Researcher: The surface this nanobody covers is mainly a helix near the C-terminus of its target, the prophage CP4-57 regulatory protein AlpA from Microbulbifer, along with nearby loops.

The target sequence is: MHTDSTPSRAIEPEALYRASECARFFSIGLSTWWHWTKSAKAPKGIKLSPKVTVWEGSKLLELKQELIAEAMNGEA

The starting binder is: QLQLVESGGGLVQAGGSLRLSCTASGSTFLWGWFRQGPGKEREFVAYILVLLGRTYYADSVKGRFTISRDNAKNTLYLQMNSLKSEDTAVYYCAAKDIYSPYEYVWGKGTRVTVSS

Computed backbone of the complex, before any changes:
Amino acid sequence: MHTDSTPSRAIEPEALYRASECARFFSIGLSTWWHWTKSAKAPKGIKLSPKVTVWEGSKLLELKQELIAEAMNGEA
Amino acid sequence: QLQLVESGGGLVQAGGSLRLSCTASGSTFLWGWFRQGPGKEREFVAYILVLLGRTYYADSVKGRFTISRDNAKNTLYLQMNSLKSEDTAVYYCAAKDIYSPYEYVWGKGTRVTVSS
């Protein structure tokens, strides 16, 4: 039995995620995720320290919805 | 719970302008405007991708309507120019809330009547 709400498949809105987790969520490479952040296709992260950047789960969920809407609705 | 409150509707002559406002009580995404004309189904007007900062318009309003937002006031605007009788409708503000991201939250609507 599998649940659809497992941590690897569910983003918790108030949790913080590292770049690799963001890339995995969107099924893209880590370098692609960083490219998205530089090209404004994804939000800039929150720098907790000079070497640690994180993204809020709420922003990942919002980004997913906006990317899907752009792909499906932008030309109707 | 996210709440959306529209204002700015009214009676205007064809060719005129109105600006609608929608104030949100919390965080929003896929924030936009829909309308329902007499005897018609609710239809898309415009939305803004809050995170990506991009705007989209129904073909019927392109070039005449402009959507914008003021982050400090947590307010969405719809500037409606060159109004036509066909624009007569109840205009609804709608957005998604991160805590219920699969359904839109709707305002009560504001009526716009365009007289010829």
């Amino acid at each position: 039995m599998h649940t659809d709400s497992t941590p690897s498949r569910a983003i918790e809105p108030e949790a913080l995620y590292r770049a690799s987790e963001c890339a995995r969520f969107f099924s893209i490479g880590l370098s692609t995720w960083w490219h998205w952040t530089k090209s404004a296709k994804a939000p800039k992260g929150i720098k907790l320290s000079p070497k640690v950047t994180v993204w809020e789960g709420s922003k990942l969920l919002e980004l997913k919805q906006e990317l899907i809407a752009e792909a499906m609705n932008g030309e109707a | 719970q996210l709440q959306l409150v529209e204002s700015g509707g009214g009676l205007v002559q064809a060719g005129g302008s109105l600006r609608l406002s929608c104030t949100a009580s919390g965080s929003t995404f896929l924030w936009g405007w829909f309308r329902q004309g007499p005897g018609k189904e609710r239809e898309f007007v415009a939305y803004i991708l809050v995170l990506l900062g991009r705007t989209y318009y129904a073909d019927s309003v392109k070039g005449r309507f402009t959507i914008s937002r003021d982050n400090a006031k947590n307010t969405l605007y719809l500037q409606m120019n060159s109004l036509k009788s066909e624009d007569t409708a109840v205009y609804y503000c709608a957005a998604k809330d991160i805590y219920s991201p699969y359904e839109y939250v709707w305002g009560k609507g504001t009526r716009v009547t365009v007289s010829s």

Modeller: Every complex here is a computed model, and every binding outcome is a prediction, not a measurement. Numbering runs sequentially along each chain, with no antibody scheme. At the start, binder Phe29, Leu30, Leu49, Leu51 and Leu52 lie along the helix between target Glu62 and Glu70.

Researcher: I'm deciding whether to order the D97S variant. Is it predicted to bind better or worse than the start?

Modeller: Better; predicted binding improves, and it becomes the current lead. Neither Asp97 nor Ser97, in the binder's CDR3 loop, keeps a contact with the target. Elsewhere, binder Phe29 gains contact with target Glu66, while binder Tyr47 and Tyr56 lose hydrogen bonds. These shifts don't explain the gain, but removing a negative charge may help against an acidic helix.

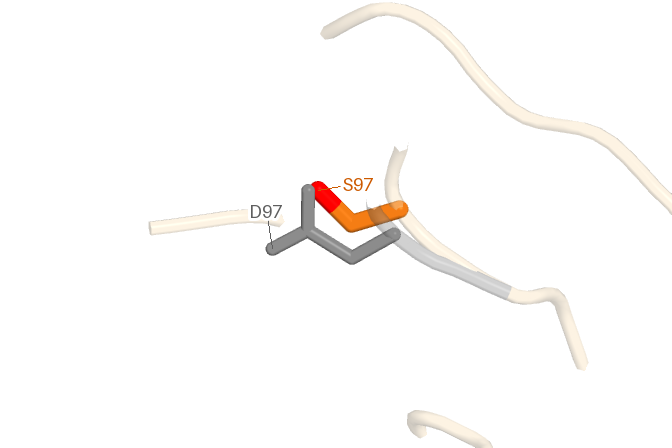
D97S is shown with the old side chain gray and the new one orange; target residues, blue in close-ups, are too distant to appear here. Only one of the repeated predictions is pictured each time, with dashes for its possible hydrogen bonds; only those that persist from model to model count as bonds in the text.

Researcher: Does the K96E variant bind less well than the current lead?

Modeller: Yes, far less well in the prediction. Binder Lys96 only grazes target Gln65, yet with Glu96 the binder cannot be placed reliably. Reversing the charge plausibly brings repulsion from the target's glutamates.

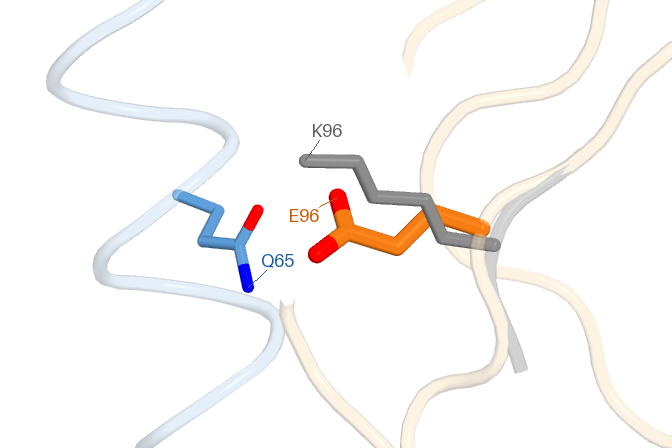
K96E is laid onto the earlier design's pose, beside target Gln65.

Researcher: Does R54Y reduce the binder's affinity?

Modeller: Yes, it reduces the predicted affinity. Binder Arg54, in CDR2, rests against target Glu70, whereas the tyrosine variant has no dependable placement. Losing a positive charge beside that glutamate is a likely cause.

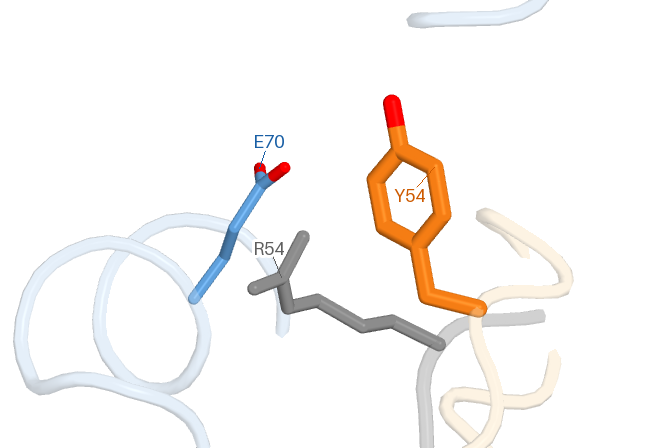
R54Y is shown with target Glu70.

Researcher: Would Y47F bind better or worse than the current lead?

Modeller: Worse; modelled binding drops. Binder Tyr47 hydrogen-bonds to the backbone of target Gly74 and touches both Gly74 and Ala76. Phe47 keeps only the touch on Gly74, suggesting that the hydroxyl helps hold the target's tail.

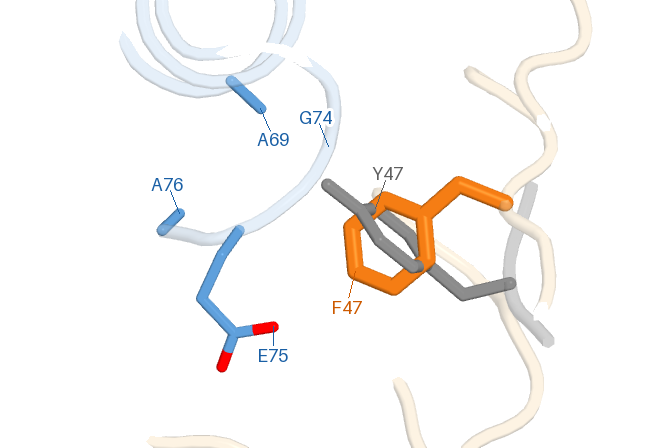
Y47F is shown with target Ala69, Gly74, Glu75 and Ala76.

Researcher: Does the L49H variant bind less well?

Modeller: Yes, it is predicted to bind far less well. Binder Leu49 lies across target Glu66 and Glu70, and with histidine no trustworthy arrangement emerges. Leucine may fit against the nonpolar stems of those glutamates in a way a polar ring cannot.

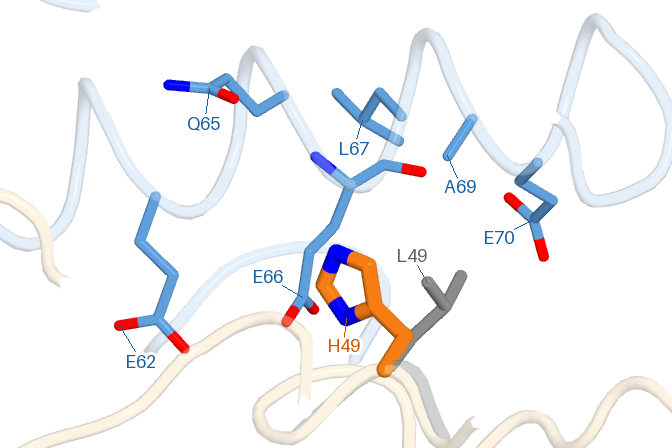
L49H is overlaid on the earlier design's pose, with target residues including Glu66, Ala69 and Glu70.

Researcher: In this round, does I98L reduce affinity?

Modeller: Yes, computed affinity falls. Binder Ile98 touches target Ser58, while Leu98 also reaches Pro13 and Leu61. The added contacts don't explain the decline; perhaps isoleucine's branching next to the backbone suits CDR3 better.

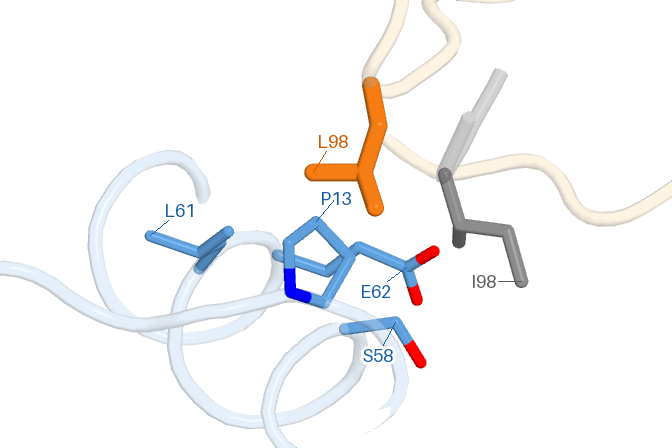
I98L is shown with target Pro13, Ser58, Leu61 and Glu62.

Researcher: I'm considering ordering L30F. Does it bind better or worse?

Modeller: Worse; predicted binding drops. Binder Leu30, in CDR1, skims target Gln65, Glu66 and Ala69, and Phe30 presses more closely on them. However, binder Phe29 loses contact with target Glu66, and binder Leu49 with target Glu70, so the larger ring may displace its neighbours.

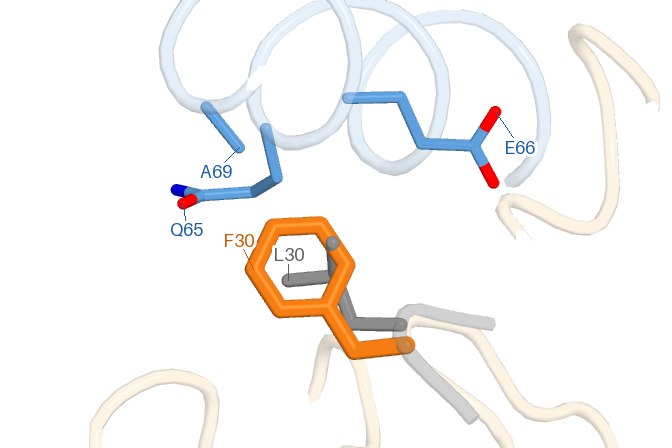
L30F is shown with target Gln65, Glu66 and Ala69.

Researcher: Does the Y102G variant bind less well than the current lead?

Modeller: No, it is predicted to bind better, so Y102G joins D97S in the current lead. Neither Tyr102 nor Gly102 in the binder consistently touches the target, though binder Leu51 now settles against target Glu66. The benefit looks indirect, possibly through a change in CDR3's shape.

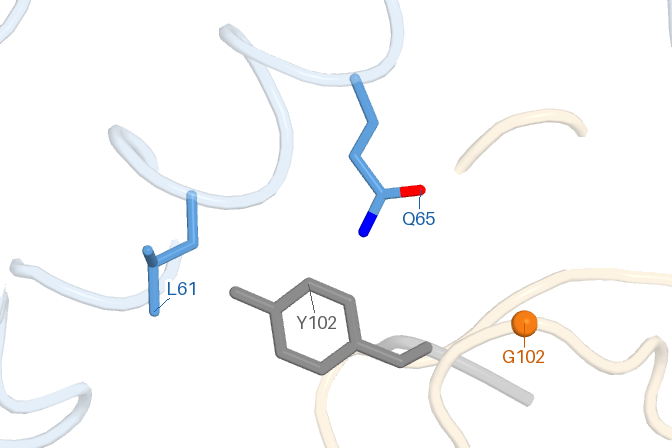
Y102G is shown with target Leu61 and Gln65.

Researcher: Does I98V reduce affinity?

Modeller: No, it leaves predicted affinity about as it is, and the current lead stays. Binder Ile98 now meets target Pro13, Ser58, Leu61 and Glu62, and Val98 keeps all but Pro13. Valine shares the early branching that leucine lacks, which may be why it is tolerated.

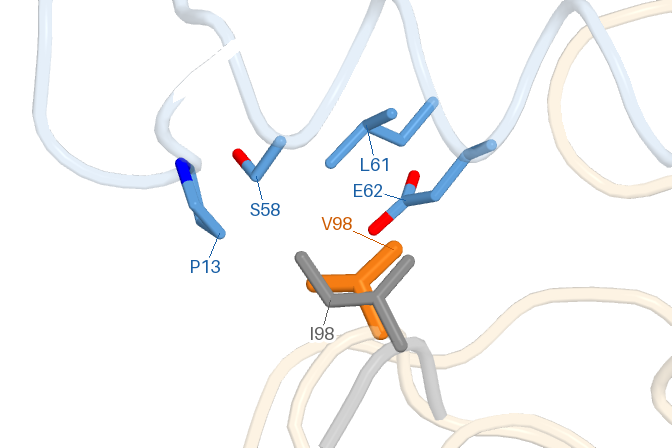
I98V is shown with target Pro13, Ser58, Leu61 and Glu62.

Researcher: If I order K96N, should I expect better or worse binding?

Modeller: Worse; expected binding drops. Neither Lys96 nor Asn96 in the binder holds a lasting target contact. Longer-range attraction would fit both substitutions here, since removing the positive charge hurts and reversing it hurts much more.

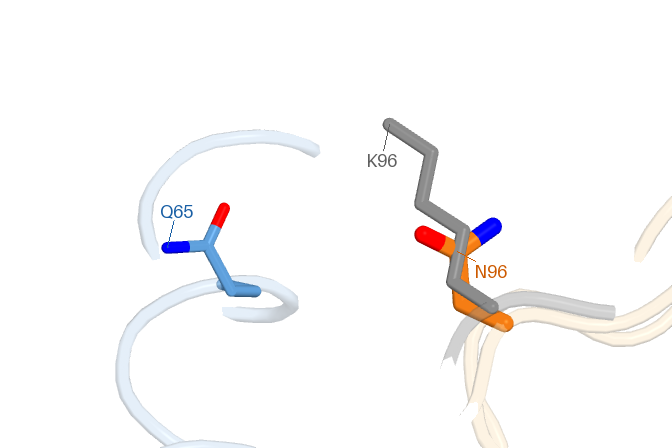
K96N is shown with target Gln65.

Researcher: Does the S27A variant bind less well?

Modeller: Yes, less well as modelled. Binder Ser27, in CDR1, hydrogen-bonds to target Lys59 and Glu62. Ala27 lacks the hydroxyl and merely brushes Glu62, which probably accounts for the loss.

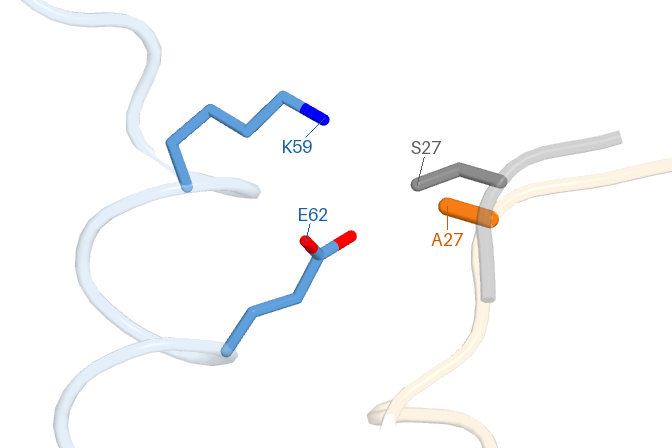
S27A is shown with target Lys59 and Glu62.

Researcher: Does V50R reduce affinity?

Modeller: Yes, it lowers predicted affinity. Binder Val50 hydrogen-bonds through its backbone to target Glu66. Arg50 keeps that bond and adds a salt bridge to target Glu62, but approaches the like-charged Lys59. Binder Ser27 and Leu30 also lose hydrogen bonds, so repulsion and crowding may outweigh the new bridge.

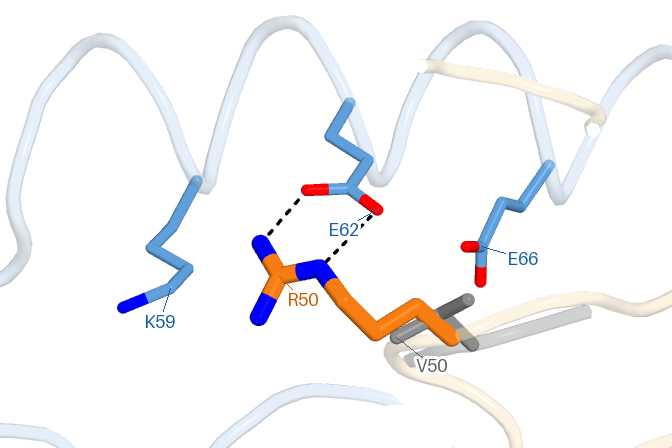
V50R is shown with target Lys59, Glu62 and Glu66.

Researcher: This round's substitution is W31M. Is binding better or worse?

Modeller: Better; computed binding improves, and W31M is carried into the current lead. Neither Trp31 nor Met31 in the binder stays in touch with the target. Binder Pro101 gains contact with target Gln65, while other contacts go, including binder Ser27's hydrogen bond to target Glu62. That leaves the gain unexplained, though methionine may fit better beneath the binder's loops.

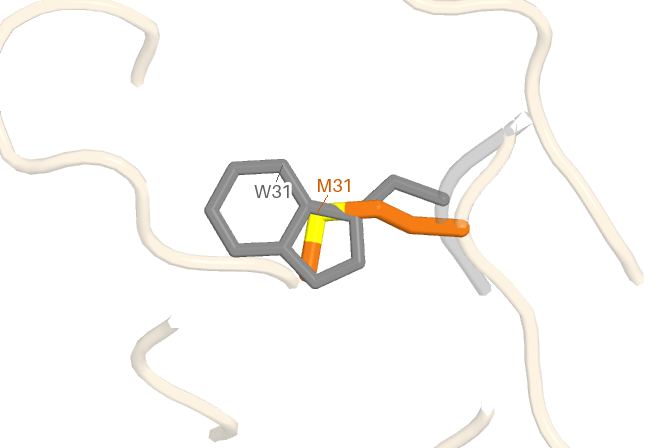
W31M is shown with no target residue near enough to draw.

Researcher: Does the L52N variant bind less well than the current lead?

Modeller: Yes, far less well by prediction. Binder Leu52 nestles against target Lys41, Leu63 and Glu66. Asn52 keeps the backbone hydrogen bond to Glu66 and adds a hydrogen bond to target Glu70, but loses the packing. The polar bond apparently cannot replace that nonpolar fit.

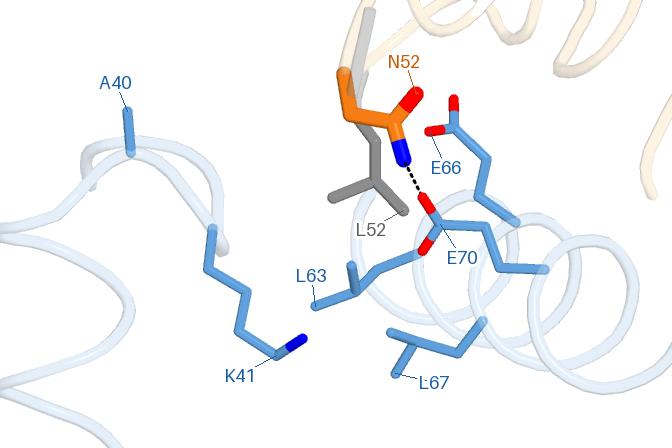
L52N is shown with target residues including Lys41, Leu63, Glu66 and Glu70.

Researcher: Does V50Y reduce affinity?

Modeller: Yes, modelled affinity falls. Binder Tyr50 retains valine's backbone bond to target Glu66 and adds nothing, while binder Ile98 loses contact with target Pro13. As with arginine, extra bulk may disturb the fit elsewhere.

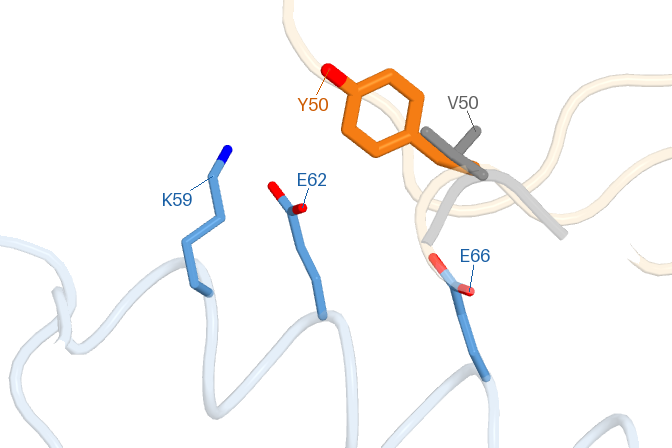
V50Y is shown with target Lys59, Glu62 and Glu66.

Researcher: I'm weighing an order of L52V. Does it bind better or worse?

Modeller: Far worse; predicted binding drops sharply. Binder Val52 preserves the backbone bond to target Glu66 but gives up leucine's packing against Lys41, Leu63 and Glu66. Taken with asparagine, this suggests the position needs reach as well as nonpolar character.

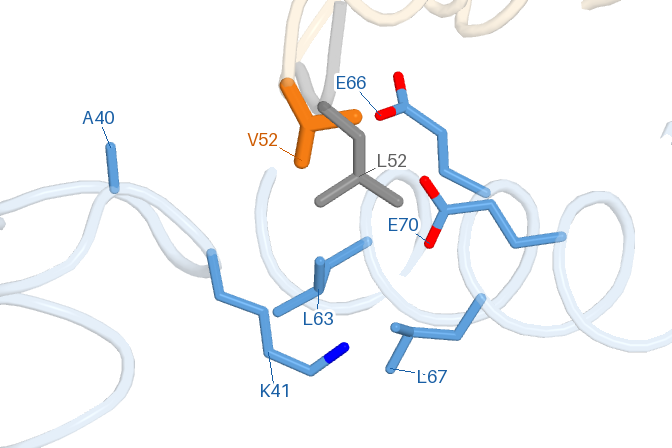
L52V is shown with target residues including Lys41, Leu63 and Glu66.

Researcher: Which design is best overall?

Modeller: The one combining D97S, Y102G and W31M. It is predicted to bind far better than the start, with moderate confidence in the modelled interface.

Its sequence is: QLQLVESGGGLVQAGGSLRLSCTASGSTFLMGWFRQGPGKEREFVAYILVLLGRTYYADSVKGRFTISRDNAKNTLYLQMNSLKSEDTAVYYCAAKSIYSPGEYVWGKGTRVTVSS

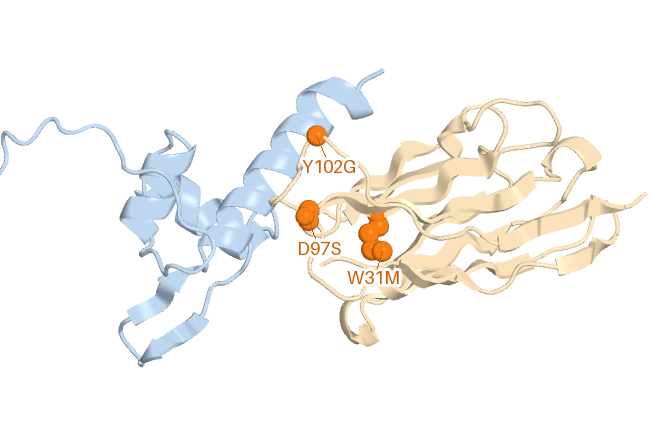
The final complex shows the target in pale blue, the binder in pale orange, and side chains that differ from the start as orange spheres.

Researcher: What does this target want from a binder?

Modeller: The predictions favor a nonpolar CDR2 against the helix, with binder Leu49, Leu51 and Leu52 supplying the packing and the backbone of residues 50 to 52 hydrogen-bonding to target Glu66. Binder Phe29 extends that surface, as does isoleucine or valine at 98.

Around this core, they favor positive charges at binder positions 54 and 96, hydroxyls at 27 and 47, and a compact valine at 50. Away from direct contact, they prefer Ser97, Gly102 and Met31 to the starting residues.

They argue against negative charge at binder position 96 or 97, histidine at 49, shorter or polar side chains at 52, and added bulk at 30 or 50, even where the substitution makes a new contact.